Mutating an antibody against Group-specific protein

The surface this antibody covers on Group-specific protein is a mix of helices and loops. It includes a phenylalanine next to a helix bearing basic side chains, a stretch where charged residues give way to alanines, and a small glycine-rich turn. The binder is an Fv, the paired variable domains of a heavy and a light chain. All structures and binding outcomes here are computational estimates, and none has been measured.

Target sequence: MNFYIASGFQNKHLVRSVANELKHAGWHHTYDWTKNERAANEEQLREIGQAEQNAVKEADVFLLILDGGNGSHTEFGMAIALEKTIYVYHAGNPLQTTFYHLPEINIFEGDVAEFASYVINHVK

Starting antibody: VH: QVQLVQSGAEVKKPGESVKVSCKASGYLLAAHLTHWVRQAPGQGLEWMGWINLLEDEIQYNEKFKGRVTITADKSTSTAYMELSSLRSEDTAVYYCARLSDDSAYWGQGTTVTVSS VL: DIQMTQSPSSLSASVGDRVTITCKASQNIYDYLAWYQQKPGKAPKLLISSASTLQSGVPSRFSGSGSGTDFTLTISSLQPEDFATYFCQQNWDFPLTFGQGTKVEIK

Predicted starting complex, target first:
């Protein structure tokens, strides 16, 4: 399984923890944006944006760890349009957009430490 | 040629506020997290927070919540940190920094002295 | 918050000595650990990232090792310019936290 995780940067440790569990299960992390090192100019920003777009396209499973920012919601929209398998971790913050309420969106409200195993057990 | 240049030293009285500036050059300020870190005399480093202009996100160390405000101006490539309700224990060198897992760029530091 | 505990808090050494500084994290931080050098009146200088990756321009006498909770900075042959304070920093989670520092002094 190829996977991509979207979230806000304040959640970088959660992203890394979930990614490590999925990689332990043999899944492939398509792009690790938590390494935030690359842009000196607008051309390099475009390259990062293209890499993120491609990583979402290559993913079998799209994970969203709320709360996210503008980029993660943009990627969530791409994942919906591409008909990806989507899992959302929700810690009780209000769901602000109608798109979270689509029936194909799998929302998990449990302990964040259980999110990766929940995803693994529900995806084949 | 990444460079972070901070505003000059400040002397303040308890209860006042201080605003430190940090001008970035050699990179797009908006494309990276800008961190603020302070160091009291003879002490270790203490992380205060970061701003992410690309995502319109800010995170503060809870220790300073309510007293620290981090902002930035994309047009001038300048980040700011304002610390309010100053106390004598806020006497420190304040640094802005661009930090990642495998690189670090630091401003020269701004000495803030709080004395009555 | 992740606590970073350095040992020793200070040490005295001679030029040519092998120096070892340890850093312990209060929880698993994998290899998300950096080492900094700081001289008086200067900003910290990054020496090692990801526990063991030497930064460009840093002399090869510096090395880092460890993972999980226990990390070590080694200076294989101390030089006069190495007398400074050394800090570890975890980069696993926010708030970013630093060890209290180890001052390396002459003698």
């Amino acid at each position: 399984m190829n996977f991509y995780i979207a979230s806000g940067f304040q959640n970088k440790h959660l992203v890394r923890s979930v990614a490590n569990e999925l990689k332990h299960a043999g899944w492939h992390h398509t792009y690790d944006w938590t390494k935030n090192e690359r842009a000196a100019n607008e051309e390099q920003l475009r390259e990062i944006g293209q890499a993120e777009q491609n990583a979402v396209k290559e993913a079998d499973v799209f994970l969203l760890i709320l709360d996210g920012g503008n980029g993660s919601h943009t990627e969530f929209g791409m994942a919906i349009a591409l008909e990806k398998t989507i899992y959302v971790y929700h810690a009780g913050n209000p769901l602000q957009t109608t798109f979270y309420h689509l029936p194909e969106i799998n929302i998990f409200e449990g302990d964040v430490a259980e999110f990766a195993s929940y995803v693994i057990n529900h995806v084949k | 040629q990444v460079q972070l240049v901070q505003s000059g030293a400040e002397v303040k009285k308890p209860g006042e506020s201080v605003k430190v500036s940090c001008k970035a050059s050699g990179y797009l300020l908006a494309a990276h997290l800008t961190h603020w870190v302070r160091q009291a005399p003879g002490q270790g480093l203490e992380w205060m927070g970061w701003i992410n202009l690309l995502e319109d996100e800010i995170q503060y160390n809870e220790k300073f919540k309510g007293r620290v405000t981090i902002t930035a101006d994309k047009s001038t490539s300048t980040a700011y940190m304002e610390l309010s309700s100053l106390r004598s224990e806020d006497t420190a060198v304040y640094y802005c920094a661009r930090l990642s897992d495998d690189s670090a760029y630091w401003g020269q530091g701004t000495t803030v002295t709080v004395s009555s | 918050d992740i606590q970073m505990t350095q040992s020793p808090s200070s040490l005295s050494a001679s030029v040519g000595d092998r120096v070892t500084i340890t850093c312990k994290a209060s929880q698993n931080i994998y290899d998300y650990l950096a080492w900094y050098q700081q001289k008086p009146g200067k900003a910290p200088k990054l020496l090692i990232s990801s526990a063991s990756t030497l930064q460009s321009g840093v002399p090869s006498r510096f090395s880092g090792s460890g993972s999980g909770t226990d990390f070590t900075l080694t200076i294989s042959s101390l030089q006069p310019e190495d007398f400074a304070t050394y800090f570890c920093q975890q980069n696993w989670d926010f708030p970013l936290t630093f060890g209290q520092g180890t001052k390396v002094e002459i003698k």

Residues are numbered sequentially along each chain, not by an antibody scheme. Antibody residues are marked heavy or light, and the rest belong to the target. Each mutant is made from the parent sequence, meaning the best design so far, and replaces it only if predicted to bind better.

Heavy Gly26Phe puts a large ring in the first heavy-chain binding loop, where glycine only grazes target Ala40. If we introduce it, the prediction is steady binding, so the parent sequence stays. The ring hardly reaches Ala40 either. Heavy His32 gains a contact with target Glu37 while its loop loses contacts with Glu42 and Leu45, so the added bulk seems to find nothing useful to cover.

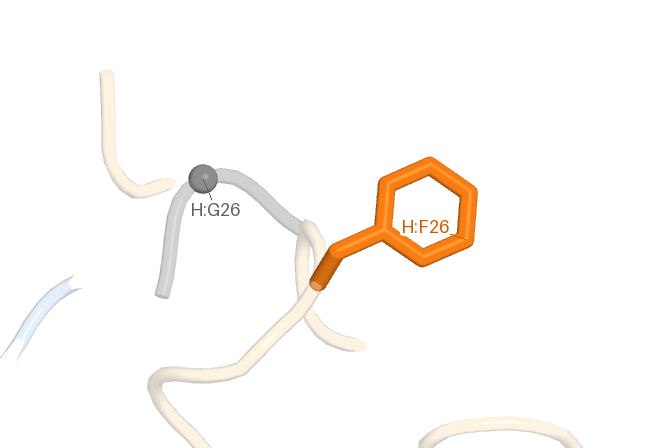
Heavy Gly26Phe has no target residue close enough to draw; in the close-ups, old side chains are gray, new ones orange and target residues blue. Dashes in these pictures mark polar contacts in a single prediction; the text follows the consensus of the predictions, so the two can differ.

Heavy Ser100Lys comes paired with light Asn91Arg. The serine hydrogen-bonds to target Glu37, and the asparagine's backbone bonds to target Lys12 and Arg16. Predicted affinity after these mutations is sharply reduced, and they are dropped. No reliable bound structure emerges. An arginine beside Lys12 and Arg16 could bring both crowding and charge repulsion, but the new lysine may share the blame.

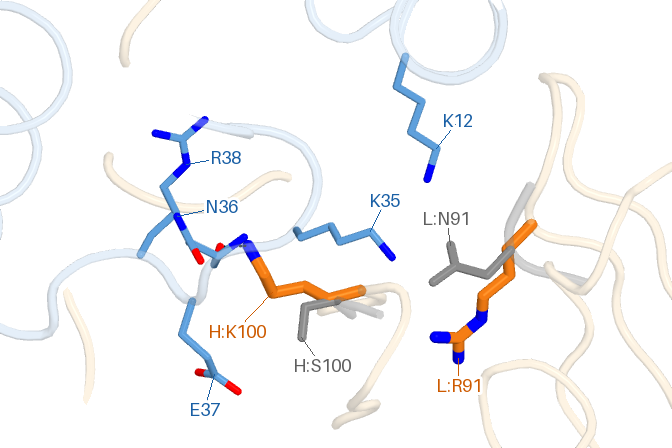
Heavy Ser100Lys and light Asn91Arg are shown with target Lys12, Lys35, Asn36, Glu37 and Arg38.

Heavy Arg98Asn changes a residue at the base of the third heavy loop that has no consistent contact with the target. This variant is predicted to engage more strongly than the parent sequence, and takes its place. The asparagine hydrogen-bonds to target Arg38, heavy Tyr27 settles against the same arginine, and heavy Asp101 reaches target Lys35, although contacts at Ala39 and Gly69 shift or lapse. Replacing a positive side chain with a small, neutral one probably lets Arg38 approach.

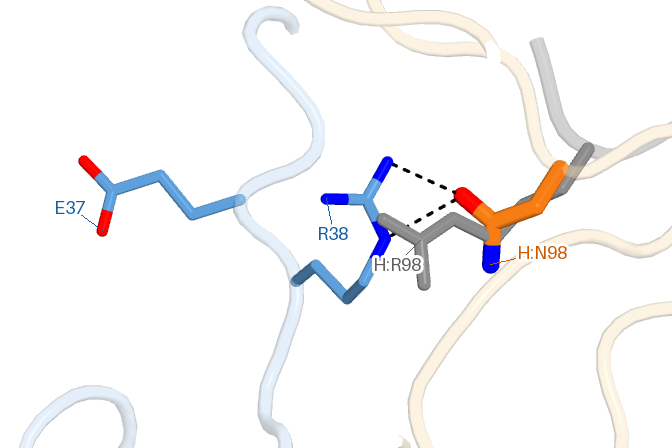
Heavy Arg98Asn is shown with target Glu37 and Arg38.

Heavy Tyr27Phe and heavy Asn98Ser alter both the ring lying against target Arg38 and the amide bonded to it. With the pair in place, we can expect steady binding, and neither is kept. Phenylalanine preserves the ring contact, but the shorter serine scarcely reaches Arg38, and heavy Asp101 loses a salt bridge to Lys35. Removing the original heavy Arg98 may therefore matter more than the hydrogen bond that asparagine adds.

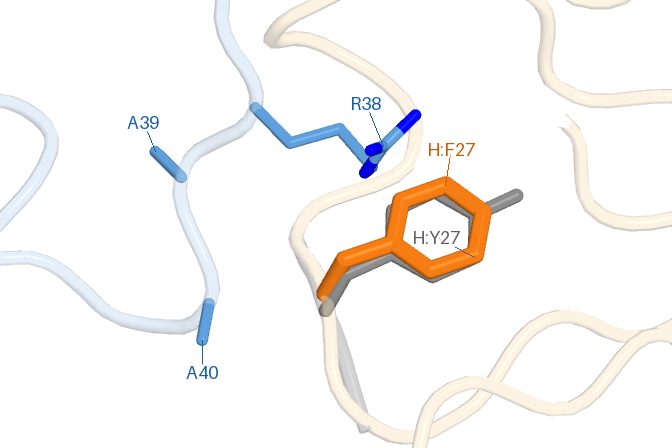
Heavy Tyr27Phe is shown with target Arg38, Ala39 and Ala40.

Heavy Leu28Ile reshapes a side chain that rests on target Asn41 and Leu45, at a position whose backbone bonds to that of Ala39. Computed affinity is essentially unchanged, so leucine stays. Isoleucine keeps these contacts and also touches Ala40 and Glu42, a reminder that touching more residues need not improve an interface.

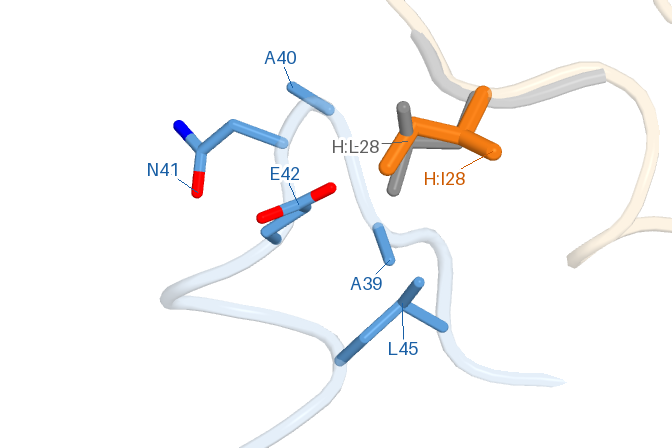
Heavy Leu28Ile is shown with target Ala39, Ala40, Asn41, Glu42 and Leu45.

Light Phe94Ile replaces a ring in the third light loop that lies against target Phe9, Gln10 and Lys12. The mutant is predicted to engage far less strongly than the parent sequence and is discarded. It cannot be placed on the target with confidence. Both side chains are hydrophobic, so the likely loss is the ring's reach and flat face, which a branched isoleucine cannot supply.

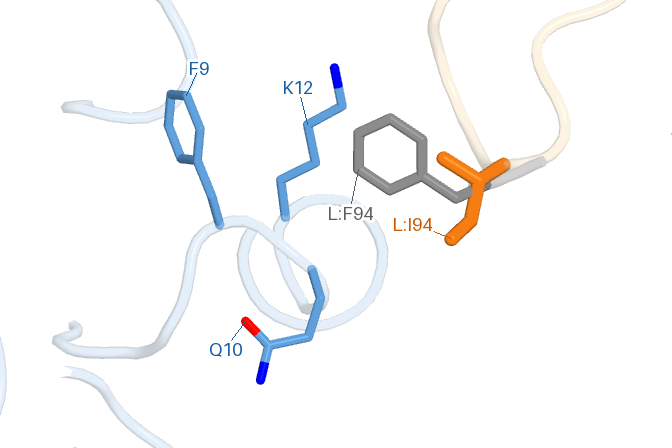
Light Phe94Ile is shown with target Phe9, Gln10 and Lys12.

The next mutant combines heavy Glu57Thr and heavy Tyr105Arg. In the parent sequence, the glutamate skims target Gly8, Phe9, Gln10 and Gly69, while the tyrosine leans on Arg38. If we make both changes, the prediction is much looser binding, and we set them aside. There is no trustworthy complex to inspect. Repulsion between the new arginine and Arg38 is plausible, though it cannot be separated from the loss of the glutamate.

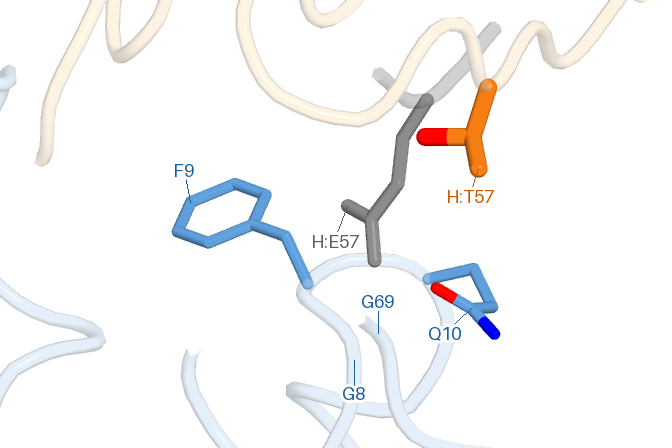
Heavy Glu57Thr is shown with target Gly8, Phe9, Gln10 and Gly69.

Light Tyr30Asn and light Asn91Lys replace a ring that just brushes target Asn20 and the asparagine whose backbone bonds to Lys12 and Arg16. Modelled affinity is greatly reduced, so the parent sequence stands. The bound arrangement is again uncertain. Both mutants with a long, positive side chain at light position 91 fare badly, which suggests a conflict with the basic helix, although neither tests that change alone.

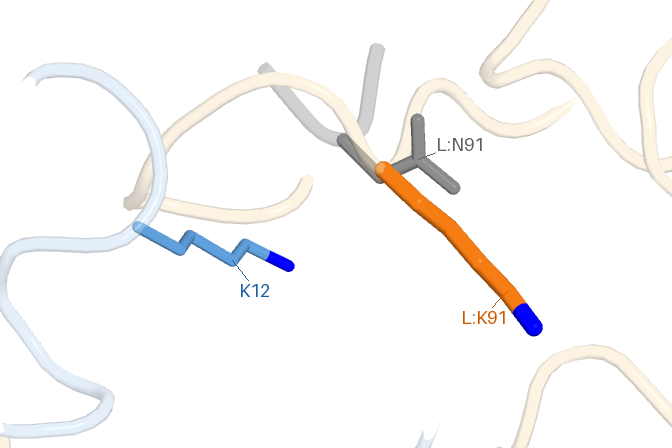
Light Asn91Lys is shown with target Lys12.

Light Asp93Glu lengthens by one carbon an acidic side chain that touches and hydrogen-bonds to target His13. This variant is predicted to engage more strongly, and the mutation joins the parent sequence. Glutamate still lies against His13, but the hydrogen bond is gone, as is the salt bridge from heavy Asp101 to Lys35. The longer side chain may sit more comfortably against the helix, but the contacts do not account for the gain.

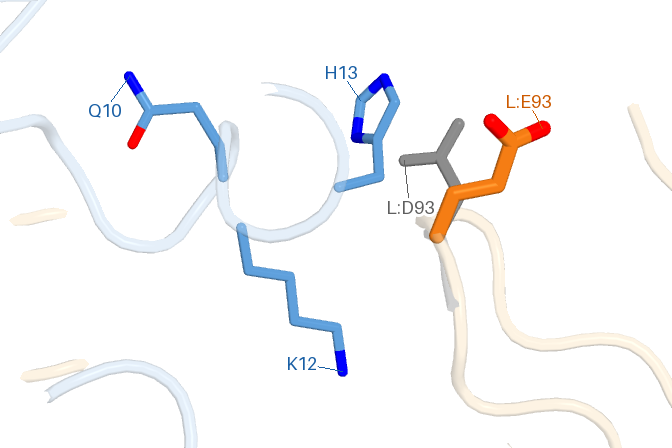
Light Asp93Glu is shown with target Gln10, Lys12 and His13.

Heavy Leu28Ile returns in this new background, where the leucine touches target Ala40, Asn41 and Leu45. If we introduce it, we can again expect steady binding, and leucine remains. Isoleucine trades Ala40 for Glu42 and makes the backbone bond to Ala39, apparently an even exchange.

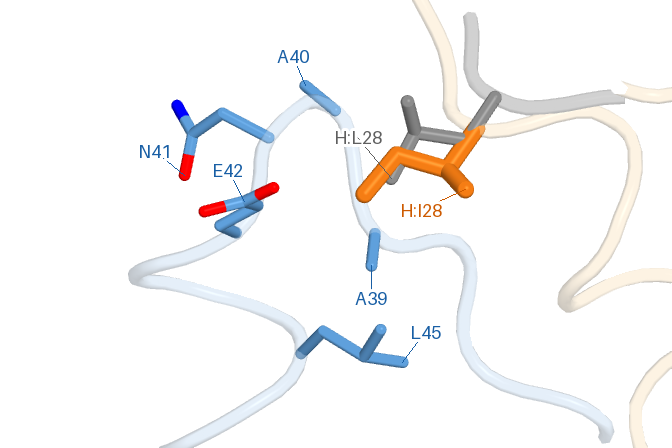
Heavy Leu28Ile is shown beside target Ala39, Ala40, Asn41, Glu42 and Leu45.

Heavy Asn52Leu arrives with heavy Tyr105Thr. The asparagine, in the second heavy loop, has no lasting target contact, while the tyrosine rests on Arg38. Predicted affinity is improved, and both mutations are carried forward. Leucine meets target Phe9, which light Phe94 now leaves, and threonine hydrogen-bonds to Arg38. The first heavy loop also picks up contacts with Glu42 and Ala39. A hydrophobic neighbor for the phenylalanine and a polar partner for the arginine both make chemical sense, and either could be responsible.

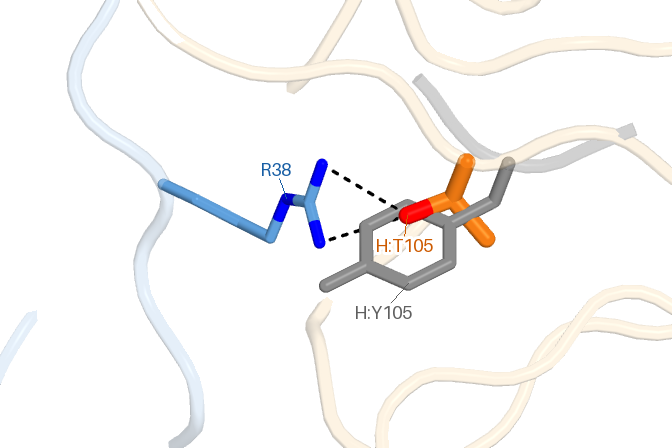
Heavy Tyr105Thr is shown with target Arg38.

Heavy Tyr27Arg and light Tyr32Asp swap rings for charges where the tyrosines lie against target Arg38 and Arg16, respectively. The mutant is predicted to engage less strongly than the parent sequence and is not kept. The aspartate forms a salt bridge with Arg16, and heavy Asp101 gains one with Lys12. However, the new arginine leaves Arg38 and only grazes Ala40, heavy Asn98 loses its bond to Arg38, and contacts with Gln10 and Leu45 lapse. Disruption around Arg38 may outweigh the new salt bridges, though losing the light-chain ring could also hurt.

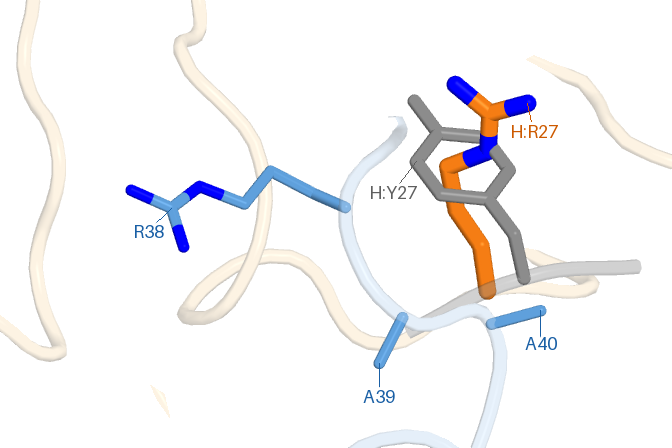
Heavy Tyr27Arg is shown with target Arg38, Ala39 and Ala40.

Light Glu93Gln removes the charge from the side chain resting on target His13 while keeping its length. If we make this change, the modelled binding holds steady, so glutamate stays. Glutamine touches His13 too, and heavy His32 gains a bond to the backbone of Glu37. Taken with the earlier aspartate, this suggests that length matters more than charge here.

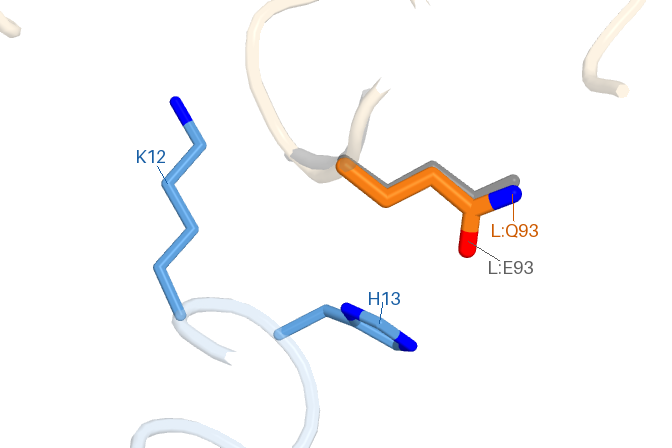
Light Glu93Gln is shown with target Lys12 and His13.

Heavy Leu52Ile moves the branch point of the side chain touching target Phe9. Computed affinity is about the same, and leucine is retained. Isoleucine also meets Phe9, while heavy Asn98 adds close contact with Arg38. Either hydrophobic shape appears to suit this spot.

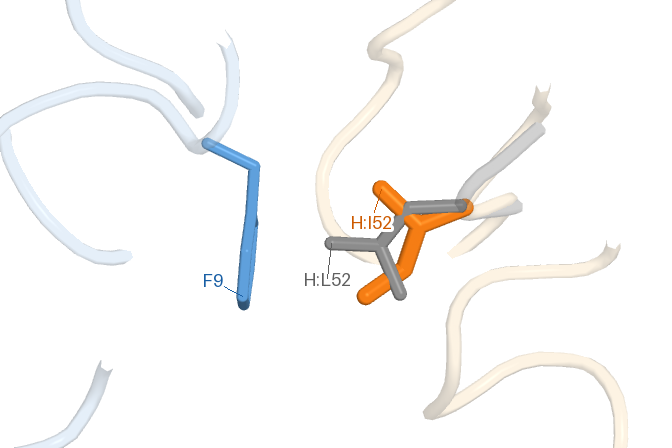
Heavy Leu52Ile is shown with target Phe9.

Heavy Leu28Ile now comes with light Asn91Gly. The leucine touches target Asn41, Glu42 and Leu45 and shares a backbone bond with Ala39, while the asparagine's backbone bonds to Lys12 and Arg16. This variant is predicted to engage more strongly and becomes the parent sequence. Isoleucine keeps the backbone bond and sits against Ala39 and Asn41, and glycine keeps only the bond to Lys12. Elsewhere, heavy His32 hydrogen-bonds to Asn36, and heavy Glu55 gains a backbone bond with Asn70. Since the isoleucine alone makes little difference in earlier backgrounds, the glycine may be letting the antibody settle differently, but it is never tested by itself.

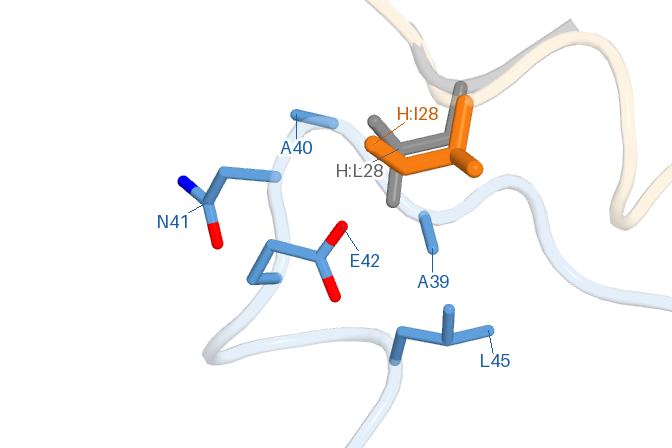
Heavy Leu28Ile is shown among target Ala39, Ala40, Asn41, Glu42 and Leu45.

Heavy Leu33Phe enlarges another side chain lying against target Phe9. If we introduce it, the prediction is much looser binding, so it is rejected. The ring still touches Phe9 and reaches Asn36, and contacts appear elsewhere with Arg16, Glu37 and Leu45. However, heavy Glu55 loses its backbone bond with Asn70, and heavy Glu57 comes away from Gly69. The extra bulk probably pushes the second heavy loop off the glycine-rich turn.

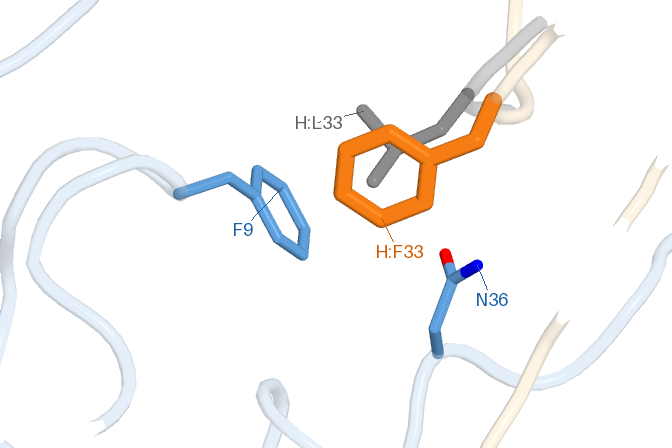
Heavy Leu33Phe is shown with target Phe9 and Asn36.

The best design overall carries heavy Leu28Ile, heavy Asn52Leu, heavy Arg98Asn and heavy Tyr105Thr, together with light Asn91Gly and light Asp93Glu. It is predicted to bind far better than the starting antibody, with a confidently modelled interface.

Final antibody: VH: QVQLVQSGAEVKKPGESVKVSCKASGYILAAHLTHWVRQAPGQGLEWMGWILLLEDEIQYNEKFKGRVTITADKSTSTAYMELSSLRSEDTAVYYCANLSDDSATWGQGTTVTVSS VL: DIQMTQSPSSLSASVGDRVTITCKASQNIYDYLAWYQQKPGKAPKLLISSASTLQSGVPSRFSGSGSGTDFTLTISSLQPEDFATYFCQQGWEFPLTFGQGTKVEIK

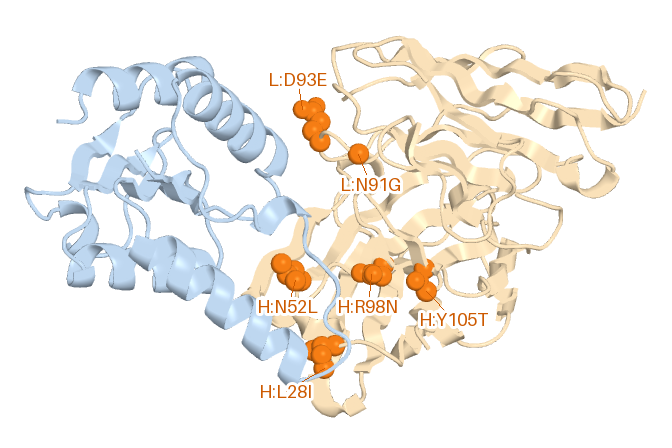
The whole final complex is shown with the target in pale blue, the antibody in pale orange and the side chains that differ from the start as orange spheres.

For this target, the predictions favor surrounding Arg38 with an aromatic ring at heavy position 27 and small, neutral, polar side chains at heavy 98 and 105. Around target Phe9 and Gln10, they favor leucine at heavy 33, leucine or isoleucine at heavy 52 and a ring at light 94. Along the helix bearing Lys12, His13 and Arg16, the preferred combination has glycine at light 91, glutamate or glutamine at light 93 and tyrosine at light 32. Heavy Glu55 and heavy Glu57 hold the backbone of the glycine-rich turn, while heavy Trp50, heavy Asp101 and light Trp92 make further contacts that no mutation tests.

The predictions argue against extra bulk at heavy 33 and against losing the ring at light 94. They also disfavor positive side chains facing the target's own, at heavy 27, 98 and 105 and at light 91, although only heavy 98 is tested in isolation.